The target is the flagellar secretion chaperone FliS from Gammaproteobacteria.

Target sequence: MADADVYKALRQYGEVRLRSEVERASPHRLIQMLMEGALDKIRTARLHMQRGNRAEKARHVSWAIAIVEGLQQALDMERGGEIAANLDQLYDYMQRRLVLANMENDPALLDEVEGLLREIKEAWDAVPALLEREAGAAAAAQAGGR

Starting minibinder: MEEIIERLLGWSDEEILEFFKNVVDEAYEEAKEENGGNSRKITLIVSVVVAMLFQLYEEVERRKKE

Computed backbone of the complex, before any changes:
Amino acid sequence: MADADVYKALRQYGEVRLRSEVERASPHRLIQMLMEGALDKIRTARLHMQRGNRAEKARHVSWAIAIVEGLQQALDMERGGEIAANLDQLYDYMQRRLVLANMENDPALLDEVEGLLREIKEAWDAVPALLEREAGAAAAAQAGGR
Amino acid sequence: MEEIIERLLGWSDEEILEFFKNVVDEAYEEAKEENGGNSRKITLIVSVVVAMLFQLYEEVERRKKE
């Protein structure tokens, strides 16, 4: 009797915790996770390419392409104008290079896309600290008049 | 990020825009200092910063209405 009640309570708690984990990801963190995932798929595809595992390589390249497409779809093209267009064109280029890397089984094209994505990710990861510095500077300027 | 969003919720659009302009200016100066001869990389970095600021503003506006 008590065992059945405890089991149901534990199952319910586990479901709430899993839902809370997904809901806690901020929009910024979700984009980080996508970039990390794309990098991981590109690296894994490169390893399969080196080992001659063409089917697994193609699966991971296709997955990376889908993730980059998701990053591209997250852009606010309506409000972002020419600046969003810069990133849109870069993500489109990366997708075209990944398709070509897959067709030609060329690891240099994977390395090119990985490098571009790392540069984007470095900039993305740096923004929270930049925001906090500027928020602190703004507060100091208002308070001190200096 | 949640801390920054909470601060911006109390700000007018004009105050938020001025803050974003300062963020972009700082990002540009840092990118220029670190990548002085690489115009494409500077453009990339600034573009990423602005893209995040649009996403941040969208989230702030959503929370103000809901």

All structures and binding effects described here are computed predictions, not measurements.

What does Phe19Trp + Leu44Arg + Ile45Tyr do to the starting binder? Predicted binding is weaker. The mutant brings bulkier side chains to the second and third helices, but neither it nor the start can be placed reliably on FliS, so contacts offer no explanation.

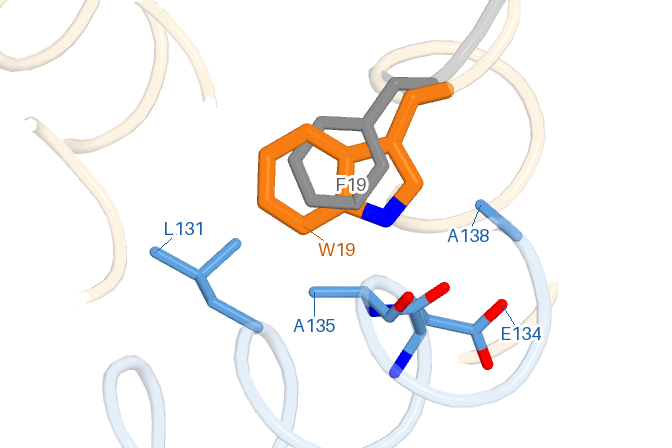
Phe19Trp with target Leu131, Glu134, Ala135 and Ala138, showing the old side chain in gray, the new one in orange and target residues in blue. Throughout, dashed lines are the polar contacts of just the one model drawn; the discussion ignores those that don't recur across predictions.

How does Glu3Tyr + Arg7Tyr + Phe19Asn compare with the start? It is a poorer predicted binder. Two charges on the first helix become aromatic rings, and a ring on the second becomes a small amide. The placement stays uncertain, leaving the cause open.

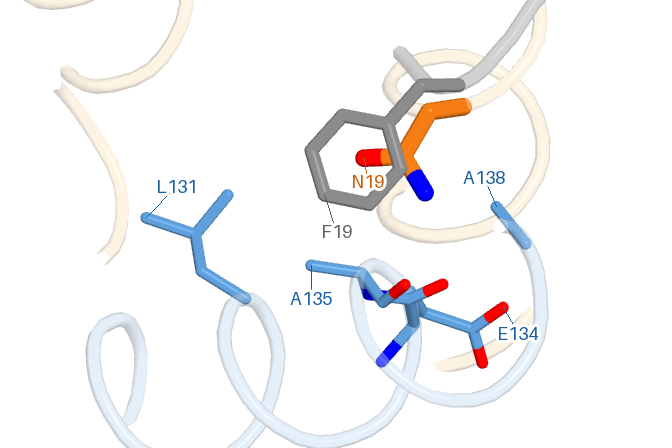
Phe19Asn with target Leu131, Glu134, Ala135 and Ala138.

What about Glu30Leu + Lys41Glu? Predicted binding is weaker than for the start, which remains the running best. The mutant removes a charge from the second helix and reverses one on the third, again with no dependable contacts to interpret.

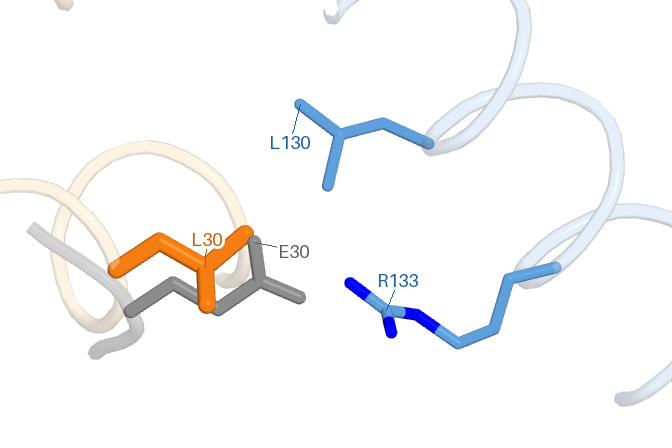
Glu30Leu with target Leu130 and Arg133.

What happens with Glu26Gln + Met52Val? Predicted binding is far stronger, and this becomes the running best. A defined complex now appears. The binder's Gln26, on the second helix, lies against target Leu130 and Glu134, while Val52, on the third, nestles among target His28, Trp124 and Val127. Removing a negative charge beside Glu134 may ease repulsion, and compact valine may fit better than long methionine, though the two effects cannot be separated.

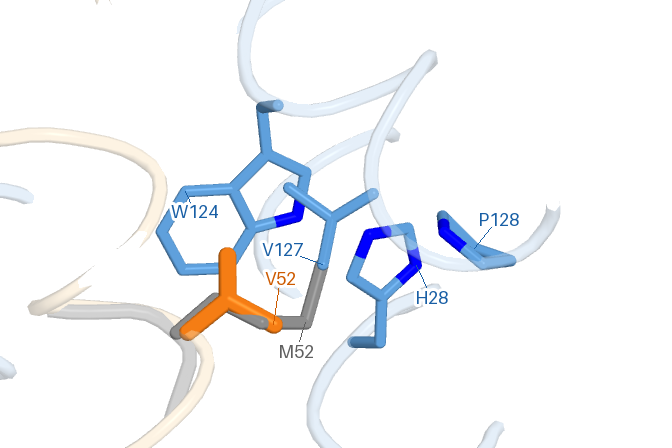
Met52Val with target His28, Trp124, Val127 and Pro128.

Where does Phe19His + Glu58Ile + Glu59Arg lead? To a much poorer predicted binder, with no reliable placement. In the running best, Phe19 covers target Leu131, Glu134 and Ala135, a patch that polar histidine may suit less well. On the third helix, Glu58 sits near the similarly charged target Asp76, and Glu59 only grazes target Pro27. Any relief from removing that repulsion is not enough.

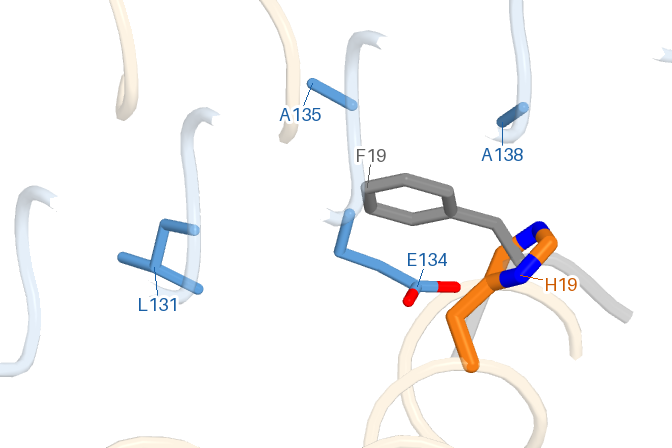
Phe19His with target Leu131, Glu134, Ala135 and Ala138.

How does Phe19Tyr + Val48Phe fare? Predicted binding is far weaker, and the complex becomes uncertain. The binder's Val48, on the third helix, fits against target Ile120, Ala123 and Trp124, where a phenyl ring could be too large. The hydroxyl added at position 19 may also contribute.

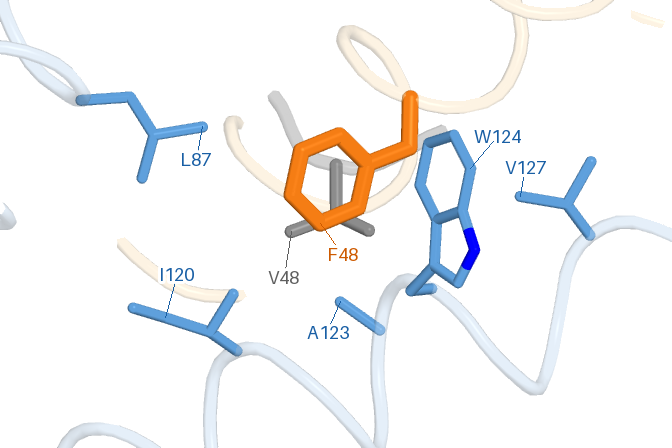
Val48Phe with target Leu87, Ile120, Ala123, Trp124 and Val127.

And Phe19Met + Leu53Tyr? This is a far poorer predicted binder, again without a settled position. Methionine keeps binder position 19 hydrophobic but gives up the flat ring. Leu53, on the third helix, only brushes target Leu131, and tyrosine might crowd either the interface or the binder's own core.

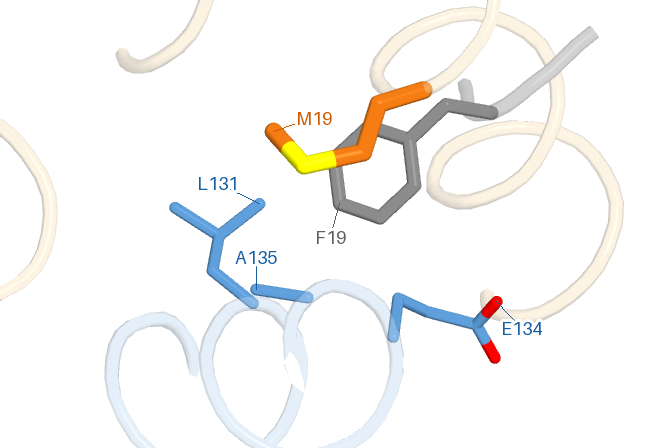
Phe19Met with target Leu131, Glu134 and Ala135.

What comes of Ser47Ala + Ala51Gln? Predicted binding is much stronger, and both third-helix changes join the running best. Where Ser47 meets target Leu87, Ala47 meets Ile83 as well, and a methyl group plausibly suits these oily neighbors better than a hydroxyl. Ala51 hardly reaches target Leu87 and Trp124, whereas Gln51 extends to Leu75 and hydrogen bonds to the backbone of Asp76. Binder Phe54 and Glu58 also gain contacts with target Asp76 and Arg79, respectively, suggesting that the helix now engages this loop more fully.

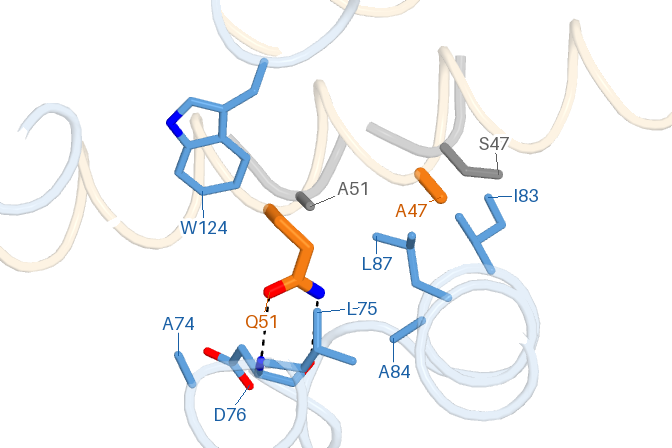
Ala51Gln and Ser47Ala with target Leu75, Asp76, Ile83, Leu87 and Trp124.

What is the effect of Ser39Pro + Leu44Ile? Predicted binding is far weaker. Binder position 39 makes no lasting target contact either way. Position 44 keeps target Ile120 and trades Glu119 for Leu90, while binder Ile45 and Gln51 gain contacts. None of this explains the drop, although proline could alter how the third helix begins.

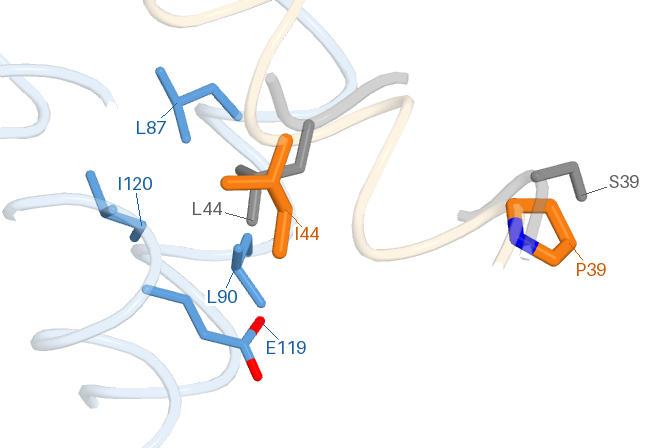
Leu44Ile and Ser39Pro with target Leu87, Leu90, Glu119 and Ile120.

How does Gln26Asn + Phe54Pro turn out? It is a much poorer predicted binder and cannot be placed with confidence. Asparagine shortens the side chain that reaches target Leu130 and Glu134. Proline removes the ring lying across target Asp76, Arg79 and Gly80 and, lacking a backbone amide hydrogen, probably disturbs the third helix too.

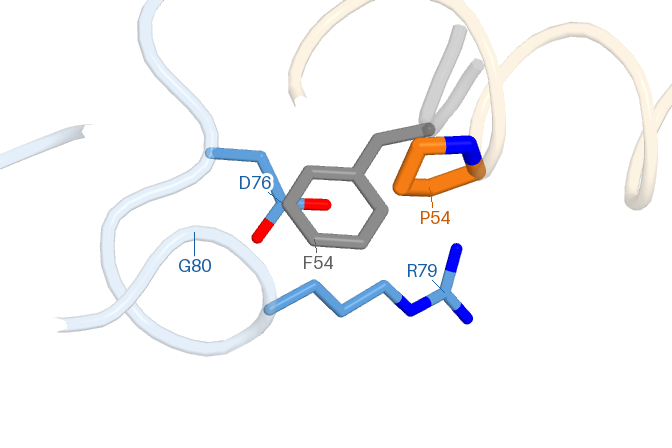
Phe54Pro with target Asp76, Arg79 and Gly80.

What follows from Glu30Lys + Gln55Tyr? Predicted binding is much weaker, with no dependable complex. The binder's Glu30 forms a salt bridge with target Arg133, so lysine would put two positive charges together. Gln55, on the third helix, rests against target Pro27 and Trp124 and hydrogen bonds to the His28 backbone, an arrangement a rigid ring may not reproduce.

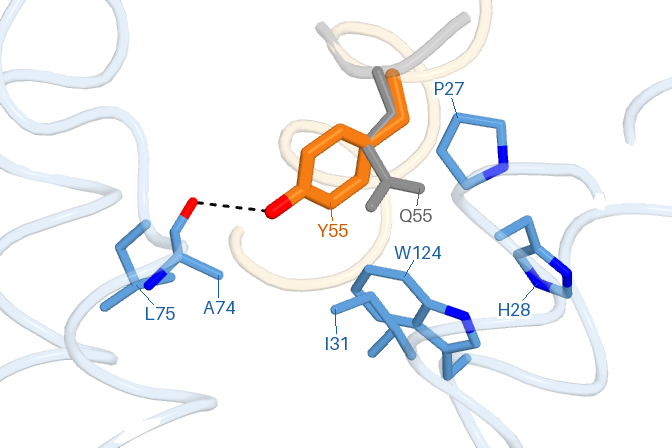
Gln55Tyr with target Pro27, His28 and Trp124.

What does Gln51Ile + Phe54Ala do? It makes a far poorer predicted binder. Ile51 touches target Leu75, Ala84, Leu87 and Trp124, but its side chain cannot hydrogen bond to Asp76. Ala54 keeps only a faint contact with target Arg79, and binder Ala47 and Gln55 lose touch with Ile83 and Trp124, respectively. The added hydrophobic contact apparently cannot offset these losses.

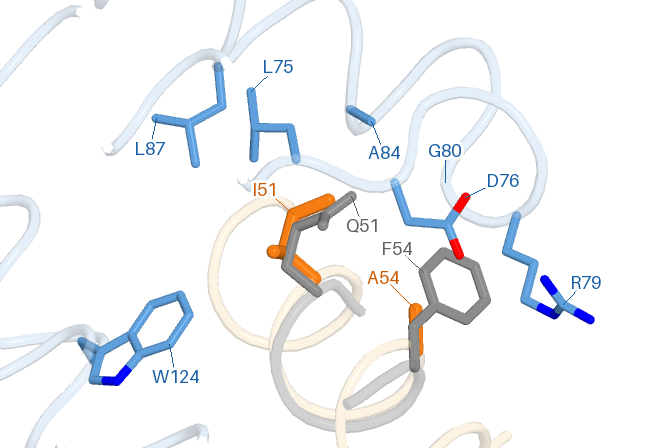
Gln51Ile and Phe54Ala with target Leu75, Asp76, Arg79, Leu87 and Trp124.

Where does Trp11Tyr + Thr43Met + Phe54Leu land? Predicted binding is far weaker. Binder position 11, in a loop, stays clear of the target, and position 43, on the third helix, still only skims target Asn86. Leu54 keeps target Asp76 and Arg79 but loses Gly80, while binder Lys41 and Ile45 gain contacts. A flat ring may cover the target loop better, though losing tryptophan could also affect the binder's fold.

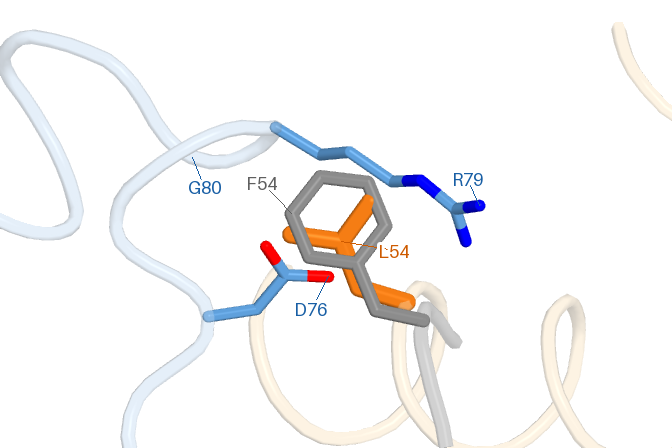
Phe54Leu with target Asp76, Arg79 and Gly80.

What about Glu30Trp + Thr43Tyr + Gln51His? This mutant is a much poorer predicted binder, and its position on FliS is unclear. Tryptophan cannot keep the salt bridge to target Arg133, tyrosine adds bulk beside Asn86, and histidine may miss the Asp76 backbone that glutamine reaches. Any of these could be responsible.

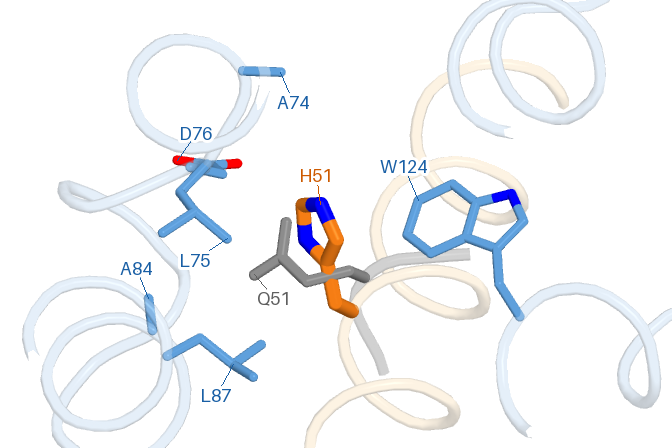
Gln51His with target Leu75, Asp76, Leu87 and Trp124.

How does Ala27Gly + Leu56Glu compare? Predicted binding is much weaker, and no reliable complex forms. The binder's Ala27 makes only light contact with target Leu130, but glycine may loosen the second helix. Leu56, on the third, leans on target Leu131, a hydrophobic neighbor that offers a carboxylate little.

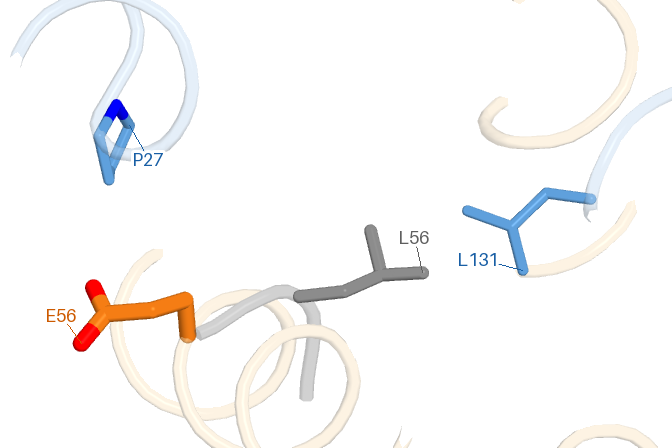
Leu56Glu, laid onto the earlier design's pose, with target Pro27 and Leu131.

What happens with Gln26Ile + Glu30Leu? Predicted binding is far weaker. Ile26 keeps glutamine's target partners, Leu130 and Glu134, but Leu30 swaps the Arg133 salt bridge for glancing contacts with Leu130 and Arg133. Binder Leu44 and Val48 gain contacts, while Glu58 no longer nestles against target Arg79. The lost charge pair is a plausible cause, though it is not tested alone.

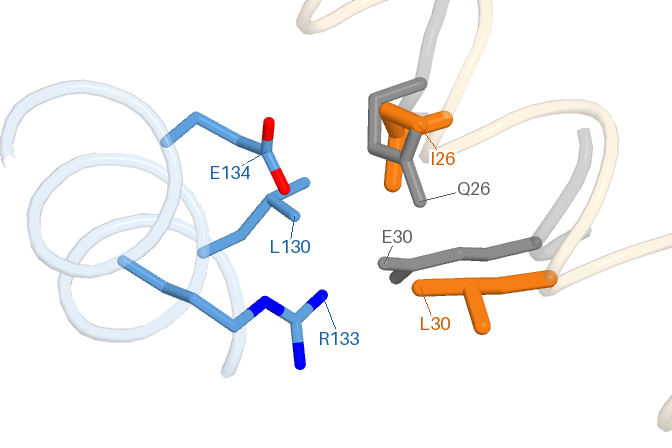
Gln26Ile and Glu30Leu with target Leu130, Arg133 and Glu134.

What comes of Glu29Lys + Leu44Ile + Glu58Asp? It is a better predicted binder and becomes the running best. Position 29, on the second helix, has no lasting target contact before or after. Ile44 keeps target Glu119 and Ile120 and adds Leu90. The shorter Asp58 lies less snugly against target Arg79 and near the negative Asp76, but retains the Arg79 salt bridge. Binder Val46 and Gln51 also pick up target Ile83 and Trp124, respectively. No single change can take the credit, but isoleucine is evidently tolerated, casting suspicion on the proline that accompanied it earlier.

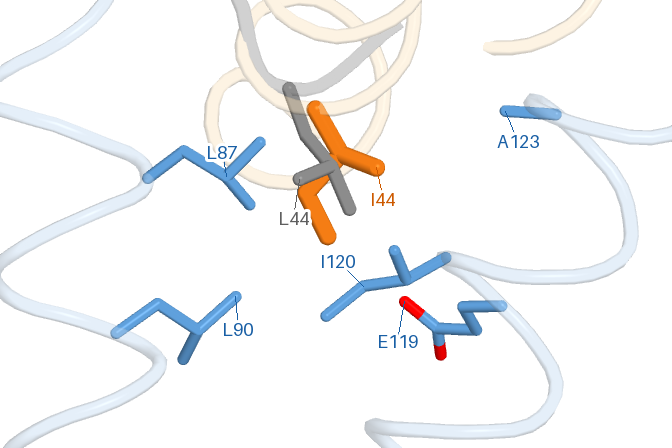
Leu44Ile with target Leu90, Glu119 and Ile120.

How does Val48Thr + Gln55Thr fare? Predicted binding is much weaker. Thr48 keeps valine's contacts with target Ala123 and Trp124 but brings a hydroxyl into nonpolar surroundings. Thr55 still touches target Pro27, yet loses Trp124 and the hydrogen bonds to the Pro27 and His28 backbones, probably for lack of reach. Binder Met1, Ile45 and Val49 gain contacts, while Val46 and Gln51 lose their newest ones.

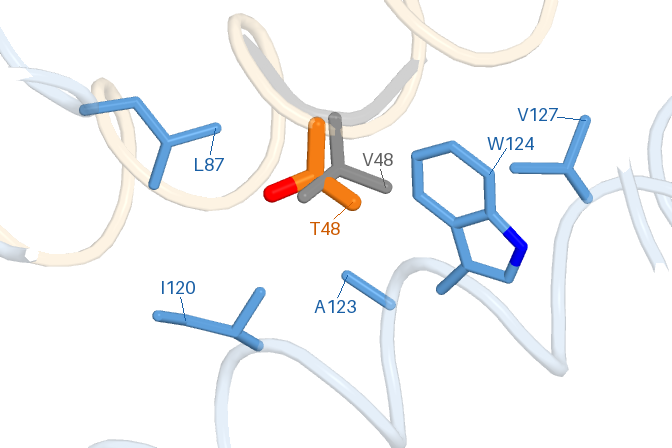
Val48Thr with target Ile120, Ala123 and Trp124.

What does Arg40Ala + Asp58Leu do? It gives a far poorer predicted binder. Ala40, early in the third helix, loses arginine's slight contact with target Leu116. Leu58 touches target Arg79 and removes the repulsion with Asp76, but forfeits the salt bridge. Despite gains elsewhere, binder Gln51 and Phe54 lose close contact with Asp76, and Val46 with Ile83. The charge pair may help hold the helix against this loop.

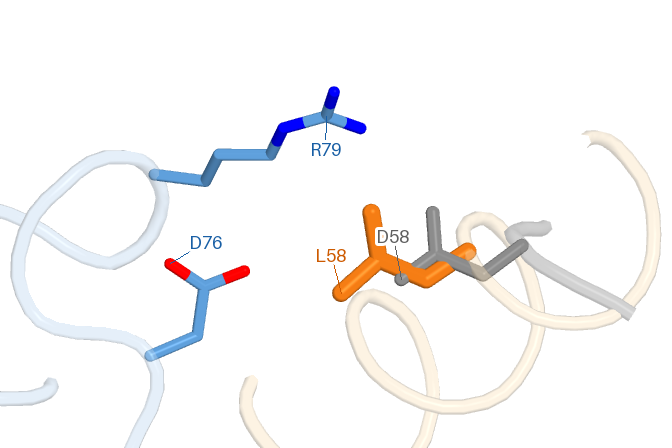
Asp58Leu with target Asp76 and Arg79.

The best design overall carries Glu26Gln + Glu29Lys + Leu44Ile + Ser47Ala + Ala51Gln + Met52Val + Glu58Asp. Its predicted binding is far stronger than the start's, and its interface is modelled with confidence.

Final sequence: MEEIIERLLGWSDEEILEFFKNVVDQAYKEAKEENGGNSRKITIIVAVVVQVLFQLYDEVERRKKE

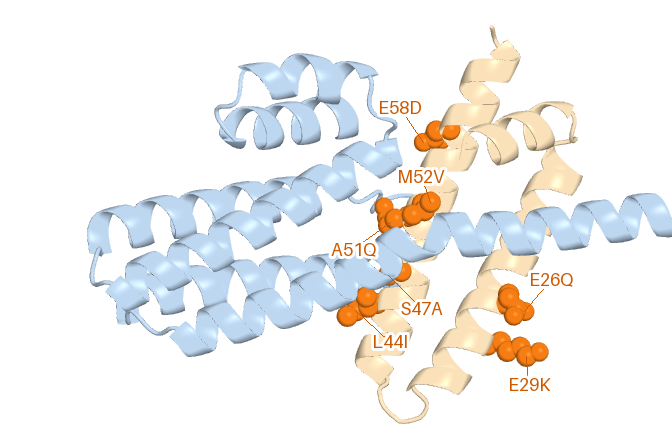
The final complex, with the target in pale blue, the binder in pale orange and side chains that differ from the start as orange spheres.

For FliS, the predictions favor a third binder helix with compact hydrophobic side chains: Ile44, Ala47, Val48 and Val52, set against a target surface that includes Ile83, Leu87, Leu90, Ile120, Trp124 and Val127. They favor long amides at binder positions 51 and 55 to reach the target backbone at Asp76 and at Pro27 and His28, and a flat ring at 54 over the loop from Asp76 to Gly80. Binder Ile4, Phe19, Val23 and Leu56 provide hydrophobic cover for target Leu131, with neutral Gln26 beside Glu134. Acidic side chains at binder positions 30 and 58 pair with target Arg133 and Arg79.

Every mutant changes several residues, so individual preferences remain inferences. Still, the predictions argue against bulky or polar replacements for Val48, against replacing Phe19 or Phe54, and against proline or glycine within the helices. They also discourage trading backbone hydrogen bonds or salt bridges for extra hydrophobic contact.